The target is a WYL domain-containing protein from Novosphingopyxis.

Target sequence: MEPNQIVLEAIARQKCITATYNKQNVKLAPHVLWTRHDDLFVDAVALERDGKPPREYKMGTYKIDGLKDLAVHEQSFLPATTYNPNDEKYAAGKLFALEPLKV

Starting antibody Fv, numbered sequentially along each chain: VH: QVQLVQSGAEVKKPGSSVKVSCKASGGTFRRYTISWVRQAPGQGLEWMGGIIPILGFANYAQKFQGRVTITADESTSTAYMELSSLRSEDTAVYYCARALLGTVRTLWLNDVWGQGTLVTVSS VL: AIRMTQSPSSVSASVGDRVTITCRASQGIDNLVAWYQQKPGRAPKLLISTDDKRQSGVPSRFSGGGSGRGFTLTISSLQLEDFATYYCQQGLDVPFTFGQGTKVEIK

This is the structural model for those sequences.
């Protein structure tokens, strides 16, 4: 399965993904698939780096072709409280996004 | 403003193939999903498959798996559906339709449709 | 594949009547249902989308309803221009199947 399909599936199902990124094993909560020029990115909150929680949970930007051994993980997640799908950074290139929490 | 214009009607022999084009204008093709839906004379709508052009993959209804190929060309904003091993039951109007990729709630909602392409399969 | 079963197959009604078309999914679909109108010789037109959202330019006499597996399209006061065939579609899973259609005929 192509990396783009894996990311799309994970966002659609609201499931984490696992991969190796910059030589670290990561578990990510993917929120937005977007593009700039010809590159594809996923904005995600890292939940684990090398099996351990990060110091801080925050949205990061991951280049999809840098995500090695990418797979959908069956762990679900809730959207980050800071998640804004209408952020200006996405305006020209947003492709697919997690539904924000509806309260 | 967004329009989908399809190629013209075709008459085909059983066992041959048909390729229908669907050209988009007036919008941002890279943000679309393109679905193909057919309608046999006097019958209902049947979803055949769809593609997300910028992501480069397509899905097909199981009934058509192995006989249908859906492709897209971003440089011309055009999607294609090719149906092979044609039979008389494949006589139908073939529609393309777009949805905005967006989210799980929108990627399948066909809010713009092409005019349809009649394909007649007869000996 | 998720089956969408529409009823009735056809209905004859007079201008001003209330018409209700039902669509039942073979499983829960998280309210991912849409309704289309198709006039003879024309492409389908999206009327009602997910969560019963009426599309721009669609008269307020058209409304969607239901949840779980059972969904309705209601035309509160049938007009002459509403003579058409109506289809539901589910959006939960590929293939995004349609109901078999309901033909509304003006009596």
């Amino acid at each position: 399965m192509e990396p783009n399909q894996i990311v799309l599936e994970a966002i659609a199902r609201q499931k984490c993904i696992t991969a190796t990124y910059n030589k670290q094993n990561v578990k990510l909560a993917p929120h937005v698939l977007w593009t700039r020029h010809d590159d594809l990115f996923v904005d995600a909150v890292a939940l684990e780096r090398d099996g351990k929680p990060p110091r801080e949970y925050k949205m990061g930007t991951y280049k999809i072709d840098g995500l090695k051994d990418l797979a959908v993980h069956e762990q679900s997640f809730l959207p980050a409280t800071t998640y804004n799908p209408n952020d200006e950074k996405y305006a020209a290139g947003k492709l697919f996004a997690l539904e924000p929490l509806k309260v | 403003q967004v329009q989908l214009v399809q190629s013209g009607a075709e008459v085909k022999k059983p066992g041959s193939s048909v390729k229908v084009s669907c050209k988009a204008s007036g919008g941002t093709f890279r943000r679309y999903t393109i679905s193909w839906v057919r309608q046999a004379p006097g019958q209902g709508l049947e979803w055949m498959g769809g593609i997300i052009p910028i992501l480069g993959f397509a899905n097909y209804a199981q009934k058509f798996q192995g006989r249908v190929t859906i492709t897209a060309d971003e440089s011309t904003s055009t999607a294609y559906m090719e149906l092979s091993s044609l039979r008389s039951e494949d006589t139908a109007v073939y529609y393309c339709a777009r949805a905005l990729l967006g989210t799980v709630r929108t990627l399948w909602l066909n809010d713009v449709w092409g005019q349809g392409t009649l394909v007649t399969v007869s000996s | 594949a998720i089956r969408m079963t529409q009823s009735p197959s056809s209905v004859s009604a007079s201008v001003g009547d209330r018409v209700t078309i039902t669509c039942r999914a073979s499983q829960g679909i998280d309210n991912l249902v849409a309704w289309y109108q198709q006039k003879p010789g024309r492409a389908p037109k999206l009327l009602i989308s997910t969560d019963d959202k009426r599309q721009s330019g669609v008269p307020s006499r058209f409304s969607g309803g239901g949840s779980g597996r059972g969904f309705t399209l209601t035309i509160s006061s049938l007009q002459l221009e509403d003579f058409a065939t109506y289809y539901c579609q589910q959006g939960l899973d590929v293939p995004f199947t349609f109901g078999q259609g309901t033909k509304v005929e003006i009596k």

Every structure and every change in binding described here is a computed prediction, not a measurement.

## Heavy R105H and L107V

In CDR-H3, heavy R105 lies against target E99, and heavy L107 against target F96. Do R105H and L107V together weaken predicted binding?

Result: Yes, greatly, and the starting design remains the running best. The variant cannot be placed reliably on the target. Both side chains are shorter and histidine is mostly uncharged, so either mutation could be responsible.

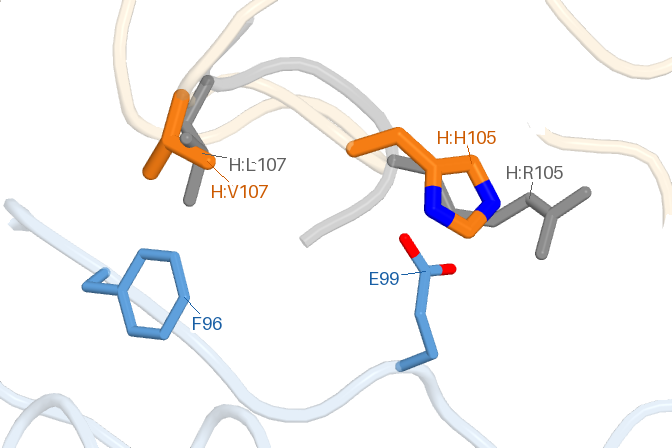
Heavy R105H and L107V overlaid on the earlier pose near target F96 and E99, with old side chains gray, new ones orange and target residues blue. In every panel, a dashed line is a polar contact in that particular model; a bond that most other predictions lack is treated as absent in the text.

## Heavy L55D

Heavy L55, in CDR-H2, touches target N4, L33 and L40. Does L55D leave the target bound more firmly in the prediction than the running best does?

Result: No, far less firmly. No dependable pose emerges, probably because aspartate puts a charge against two target leucines.

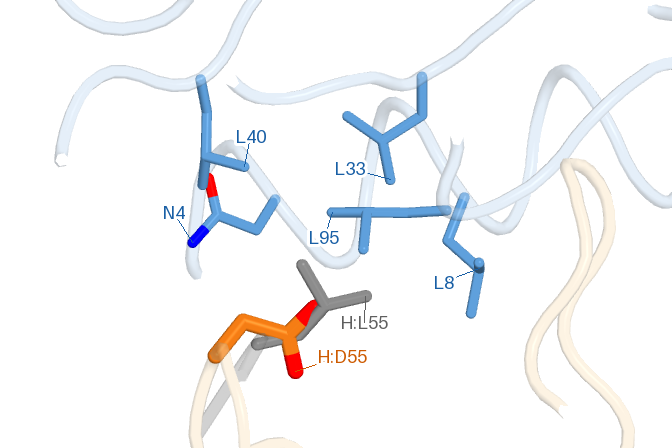
Heavy L55D overlaid on the earlier pose near target N4, L33 and L40.

## Heavy L101I and L107I

Heavy L101, in CDR-H3, rests on target strand residues L95 and F96, and heavy L107 shares F96. Is the pair L101I and L107I predicted to be deleterious to binding?

Result: No, it is advantageous and becomes the running best. Heavy I101 keeps both partners, while heavy I107 adds target L8, perhaps filling that hydrophobic area better.

Elsewhere, heavy F57 reaches target N4, heavy N59 hydrogen-bonds to target Q5, and heavy R105 forms a salt bridge with target E99. Heavy R31 loses its hydrogen bond to the target A91 backbone. Neither mutation can be credited from this variant alone.

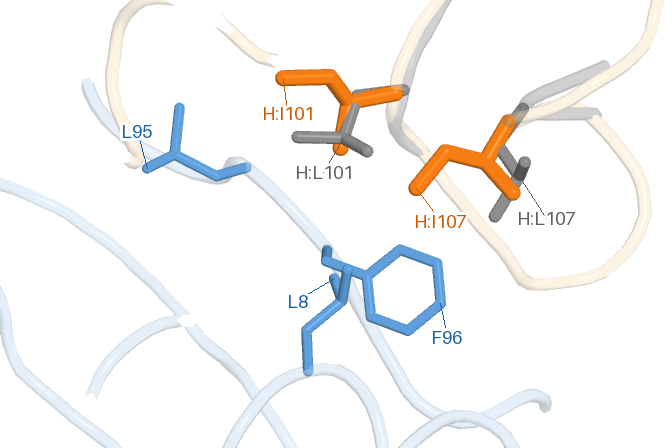
Heavy L101I and L107I beside target L8, L95 and F96.

## Heavy L55F

Heavy L55 makes a backbone hydrogen bond to target N4 and nestles against N4, L33 and L40. How should we tag predicted binding for L55F: better, worse or tie?

Result: Worse, so leucine stays. The ring touches target N4, L8, L33 and L95, but L40 and the hydrogen bond are lost, and heavy I101 leaves target F96. Phenylalanine probably has suitable chemistry but an awkward shape.

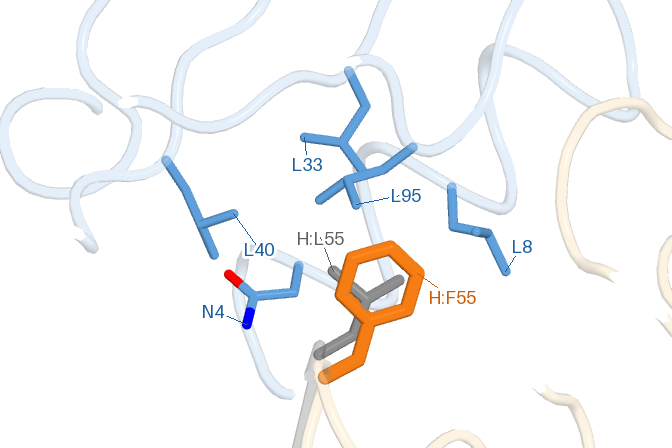
Heavy L55F among target N4, L8, L33, L40 and L95.

## Heavy I101L

Heavy I101 contacts target L95 and F96. Does reverting it with I101L weaken or strengthen the modelled association?

Result: It strengthens it, giving a new running best. Leucine touches only target L95 here, so the contacts do not explain the gain. Heavy L107I is now the sole difference from the start, so it earns the credit for the earlier improvement.

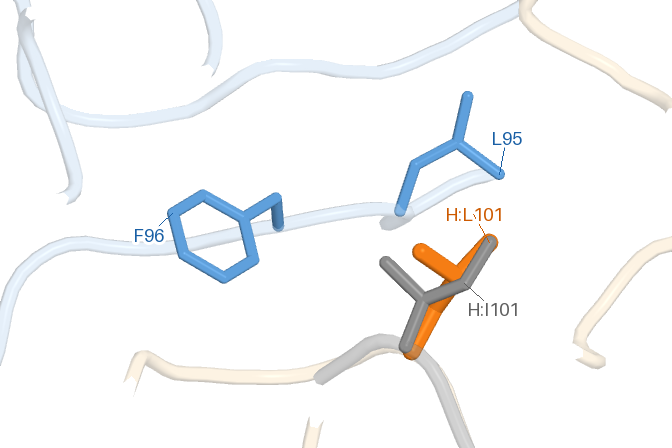
Heavy I101L beside target L95 and F96.

## Heavy L55N and I107L

Heavy L55 sits against target N4, L33 and L40, and heavy I107 against target L8 and F96. Could L55N with I107L cost the binder some of its predicted grip?

Result: Yes, the grip loosens sharply, and both are dropped. The complex has no trustworthy arrangement. A polar amide among leucines is a plausible cause, but the two mutations are not separated here.

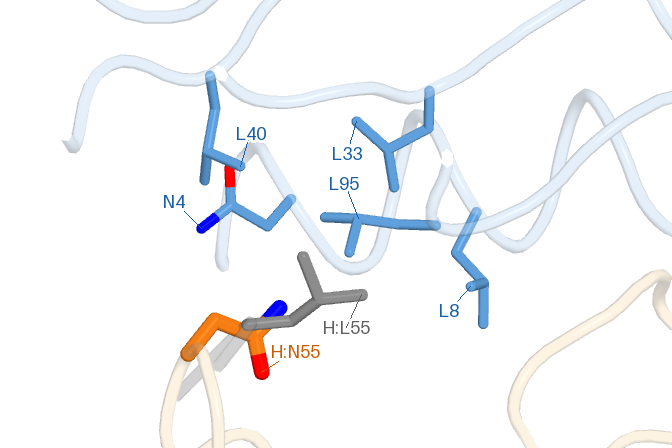
Heavy L55N overlaid on the earlier pose near target N4, L33 and L40.

## Heavy L55S

Heavy L55 still covers target L33 and L40, next to N4. Does L55S weaken predicted binding?

Result: Yes, severely. The binder's placement becomes uncertain. Serine is small and polar, and likely leaves the target's leucines uncovered.

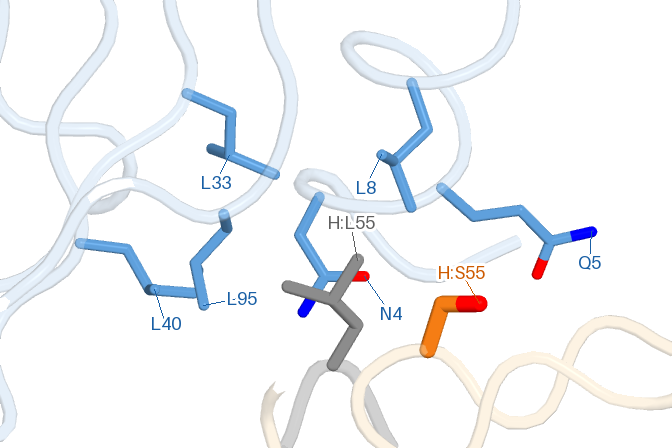
Heavy L55S near target N4, L33 and L40.

## Heavy L55E

With heavy L55 in the same setting, is L55E expected to hold the target more firmly than the running best does?

Result: No, much less firmly, with no reliable pose. Glutamate is longer than aspartate but fares badly too, suggesting that reach cannot compensate for a charge on this hydrophobic patch.

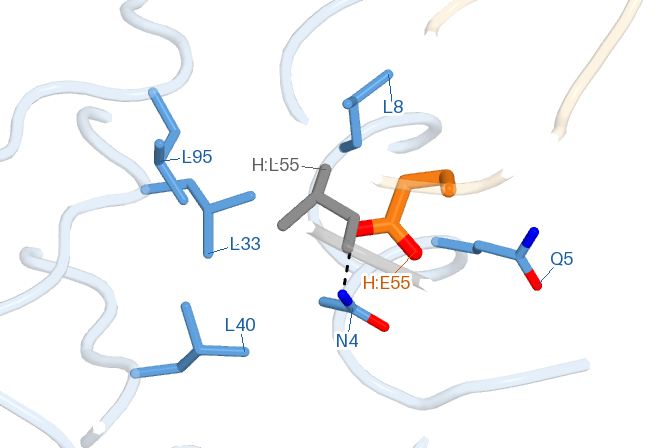
Heavy L55E near target N4, L33 and L40.

## Heavy L55N

Now heavy L55, the partner of target N4, L33 and L40, becomes asparagine while heavy I107 stays. Is L55N deleterious to modelled binding?

Result: Yes, strongly, and leucine is kept. This mutation alone is enough to leave the pose unresolved. Asparagine is neutral and near leucine in size, so polarity seems to be a problem even without charge.

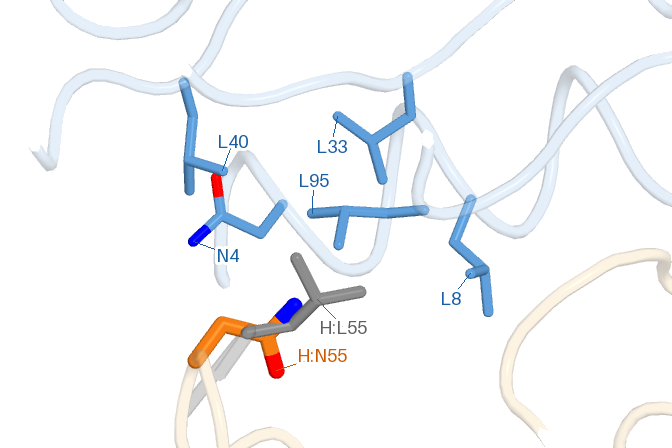
Heavy L55N overlaid on the earlier pose near target N4, L8, L33 and L40.

## Heavy T103Y and V104L

In CDR-H3, heavy T103 touches and hydrogen-bonds to target E99, while heavy V104 meets A12 on a target helix. Is predicted binding with T103Y and V104L better, worse or a tie?

Result: Far worse, and neither is kept. No convincing complex forms. Both residues grow and may crowd the loop, though neither is tested alone.

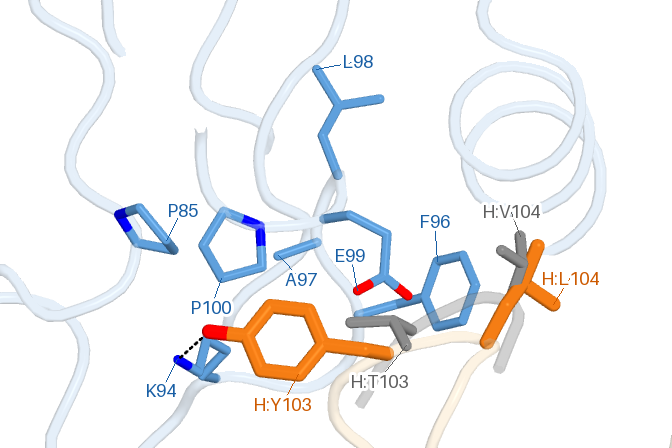
Heavy T103Y and V104L near target F96, A97 and E99.

## Heavy R105K

Heavy R105 leans on E99 in a target loop. Does R105K weaken or strengthen the computed association?

Result: It strengthens it, and joins heavy I107 in the running best. Lysine also leans on target E99, keeping a positive charge near the acid. Its slimmer tip may fit more easily, but the contacts show no cause for the gain.

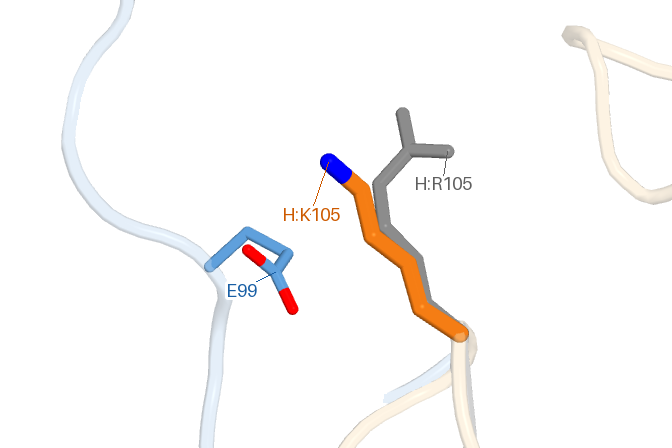
Heavy R105K beside target E99.

## Heavy G102V

Heavy G102, in CDR-H3, forms backbone-to-backbone hydrogen bonds with target strand residues L95 and A97. Could G102V cost the binder some modelled grip?

Result: Yes, a great deal, so glycine stays. The pose becomes unreliable. Such pairing brings the backbones close together, probably leaving no room for a branched side chain.

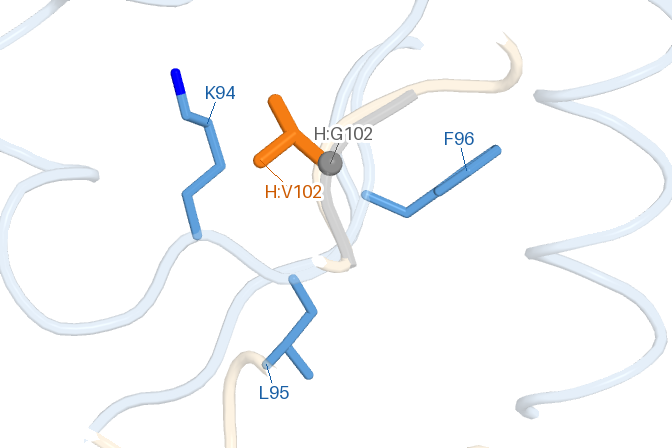
Heavy G102V near target K94, L95 and F96.

## Heavy L101F

Next door, heavy L101 rests on target L95. Does L101F weaken predicted binding?

Result: Yes, markedly, and no settled pose is found. Since leucine and isoleucine both fit here, the ring is probably too bulky beside the paired backbones.

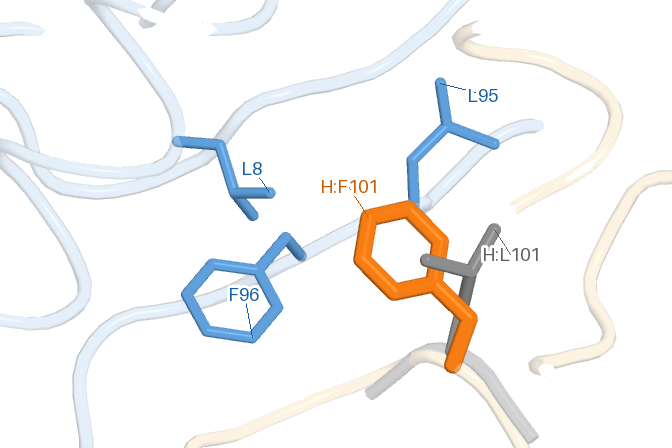
Heavy L101F near target L8, L95 and F96.

## Heavy R31Y

Heavy R31, in CDR-H1, hydrogen-bonds to the backbone of target loop residues A92 and K94. Does R31Y give firmer predicted binding than the running best?

Result: No, it is much less firm, and arginine stays. The variant cannot be docked with confidence. Tyrosine's rigid ring and lone hydroxyl likely cannot replace a long, flexible donor to backbone carbonyls.

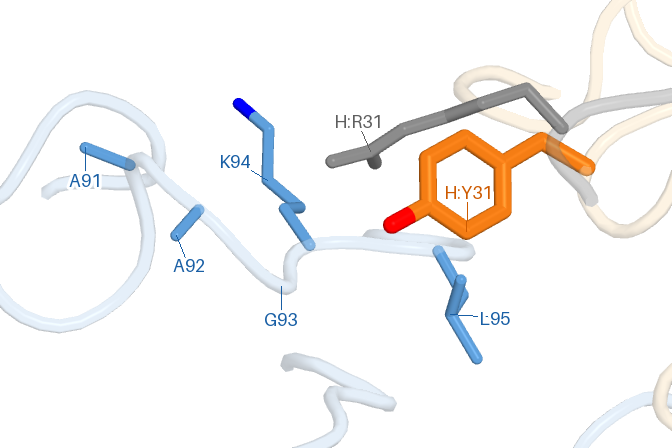
Heavy R31Y overlaid on the earlier pose near target A91, A92 and K94.

## Heavy R31N and I107V

Heavy R31 bonds to that same target loop, and heavy I107 spans target L8 and F96. Are R31N and I107V together expected to be deleterious to binding?

Result: Yes, highly, and both are discarded. Heavy N31 only grazes target K94, heavy V107 keeps F96 but loses L8, and heavy F57 parts from target N4. Both new residues seem too short, although the blame cannot be divided.

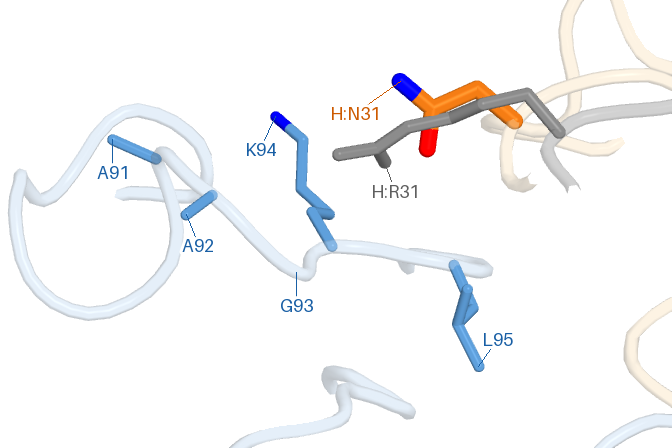
Heavy R31N near target A91, A92 and K94.

## Heavy I107L

Heavy I107 still contacts target L8 and F96. Which tag suits predicted binding for I107L alone: better, worse or tie?

Result: Worse, so isoleucine is retained. Leucine keeps target F96 but misses L8. Heavy R31 gains a hydrogen bond to the target A91 backbone and heavy L101 regains target F96, yet these do not compensate. Reaching the target helix from position 107 appears to matter.

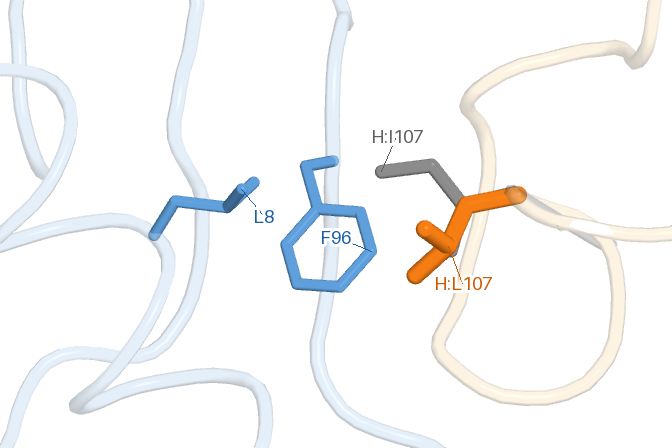
Heavy I107L beside target L8 and F96.

## Heavy N59Y and I107R

Heavy N59, in CDR-H2, hydrogen-bonds to target Q5, while heavy I107 lies on target L8 and F96. Do N59Y and I107R weaken or strengthen the predicted association?

Result: They strengthen it, and both enter the running best. Heavy Y59 has no consistent partner on the target. Heavy R107 stays on target F96 and forms a salt bridge with E9, so it seems to tie strand to helix through charge instead of through L8.

Heavy L101 also touches target F96 again, while heavy K105 comes close to the like-charged target K102. The salt bridge is the likeliest benefit, but the mutations arrive together.

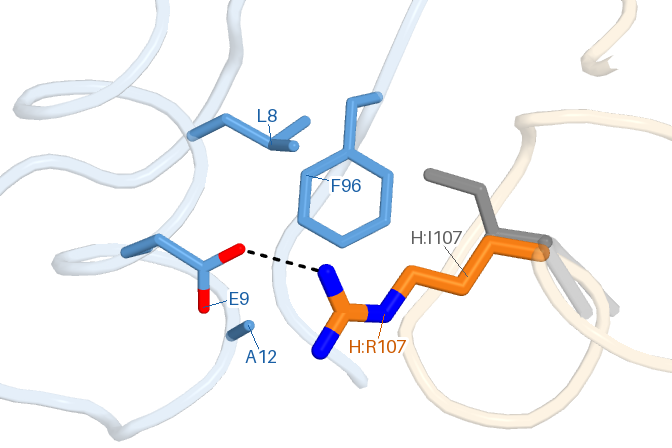
Heavy I107R beside target L8, E9, A12 and F96.

## Heavy R107L

Heavy R107 pairs with target E9 and lies along F96. Could R107L, with heavy Y59 kept, cost the binder some of its predicted grip?

Result: Yes, the grip loosens greatly, and arginine stays. Heavy L107 loses the salt bridge and only brushes target F96, although heavy L55 gains contact with target N4. This supports an important role for arginine, while the value of heavy Y59 remains unknown.

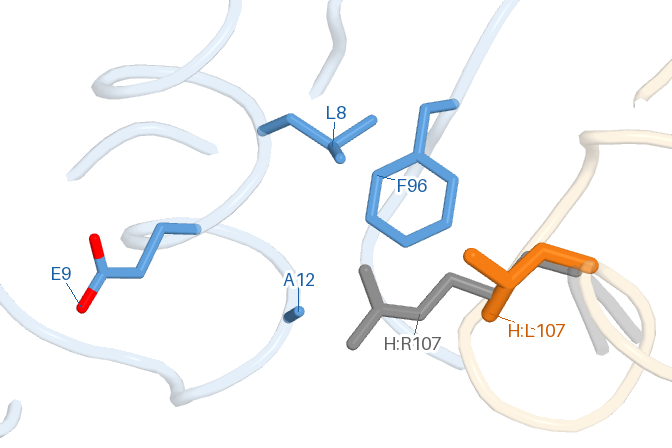
Heavy R107L beside target L8, E9, A12 and F96.

## The overall best design

The best design carries heavy N59Y, R105K and L107R, with the light chain unchanged. It is predicted to bind far better than the start, with a confidently modelled interface.

Final sequence: VH: QVQLVQSGAEVKKPGSSVKVSCKASGGTFRRYTISWVRQAPGQGLEWMGGIIPILGFAYYAQKFQGRVTITADESTSTAYMELSSLRSEDTAVYYCARALLGTVKTRWLNDVWGQGTLVTVSS VL: AIRMTQSPSSVSASVGDRVTITCRASQGIDNLVAWYQQKPGRAPKLLISTDDKRQSGVPSRFSGGGSGRGFTLTISSLQLEDFATYYCQQGLDVPFTFGQGTKVEIK

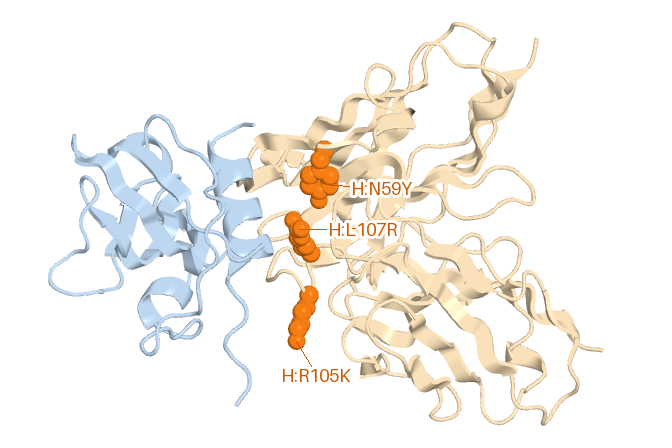
The final complex, with the target pale blue, the binder pale orange and side chains that differ from the start as orange spheres.

## What this target wants

The predictions favor an interface carried by the heavy chain. In CDR-H3, they favor glycine at heavy 102 for backbone pairing with target L95 and A97, and leucine at heavy 101, ahead of isoleucine and far ahead of phenylalanine. Heavy T103 and V104 meet target E99 and A12, and enlarging both at once is disfavored.

Positive side chains suit the target's acids. Lysine edges out arginine at heavy 105, beside target E99. Heavy 107 does best when it touches both target F96 and the helix, with arginine reaching E9 or isoleucine reaching L8. Leucine there is disfavored, and valine appears only in losing pairs.

In CDR-H2, the predictions favor leucine at heavy 55 against target L33 and L40, flanked by the unmutated heavy I54 and F57. Small polar or acidic residues at 55 are strongly disfavored, and phenylalanine less so. In CDR-H1, they favor keeping heavy R31 as a long hydrogen-bond donor to the target backbone around A91 and A92.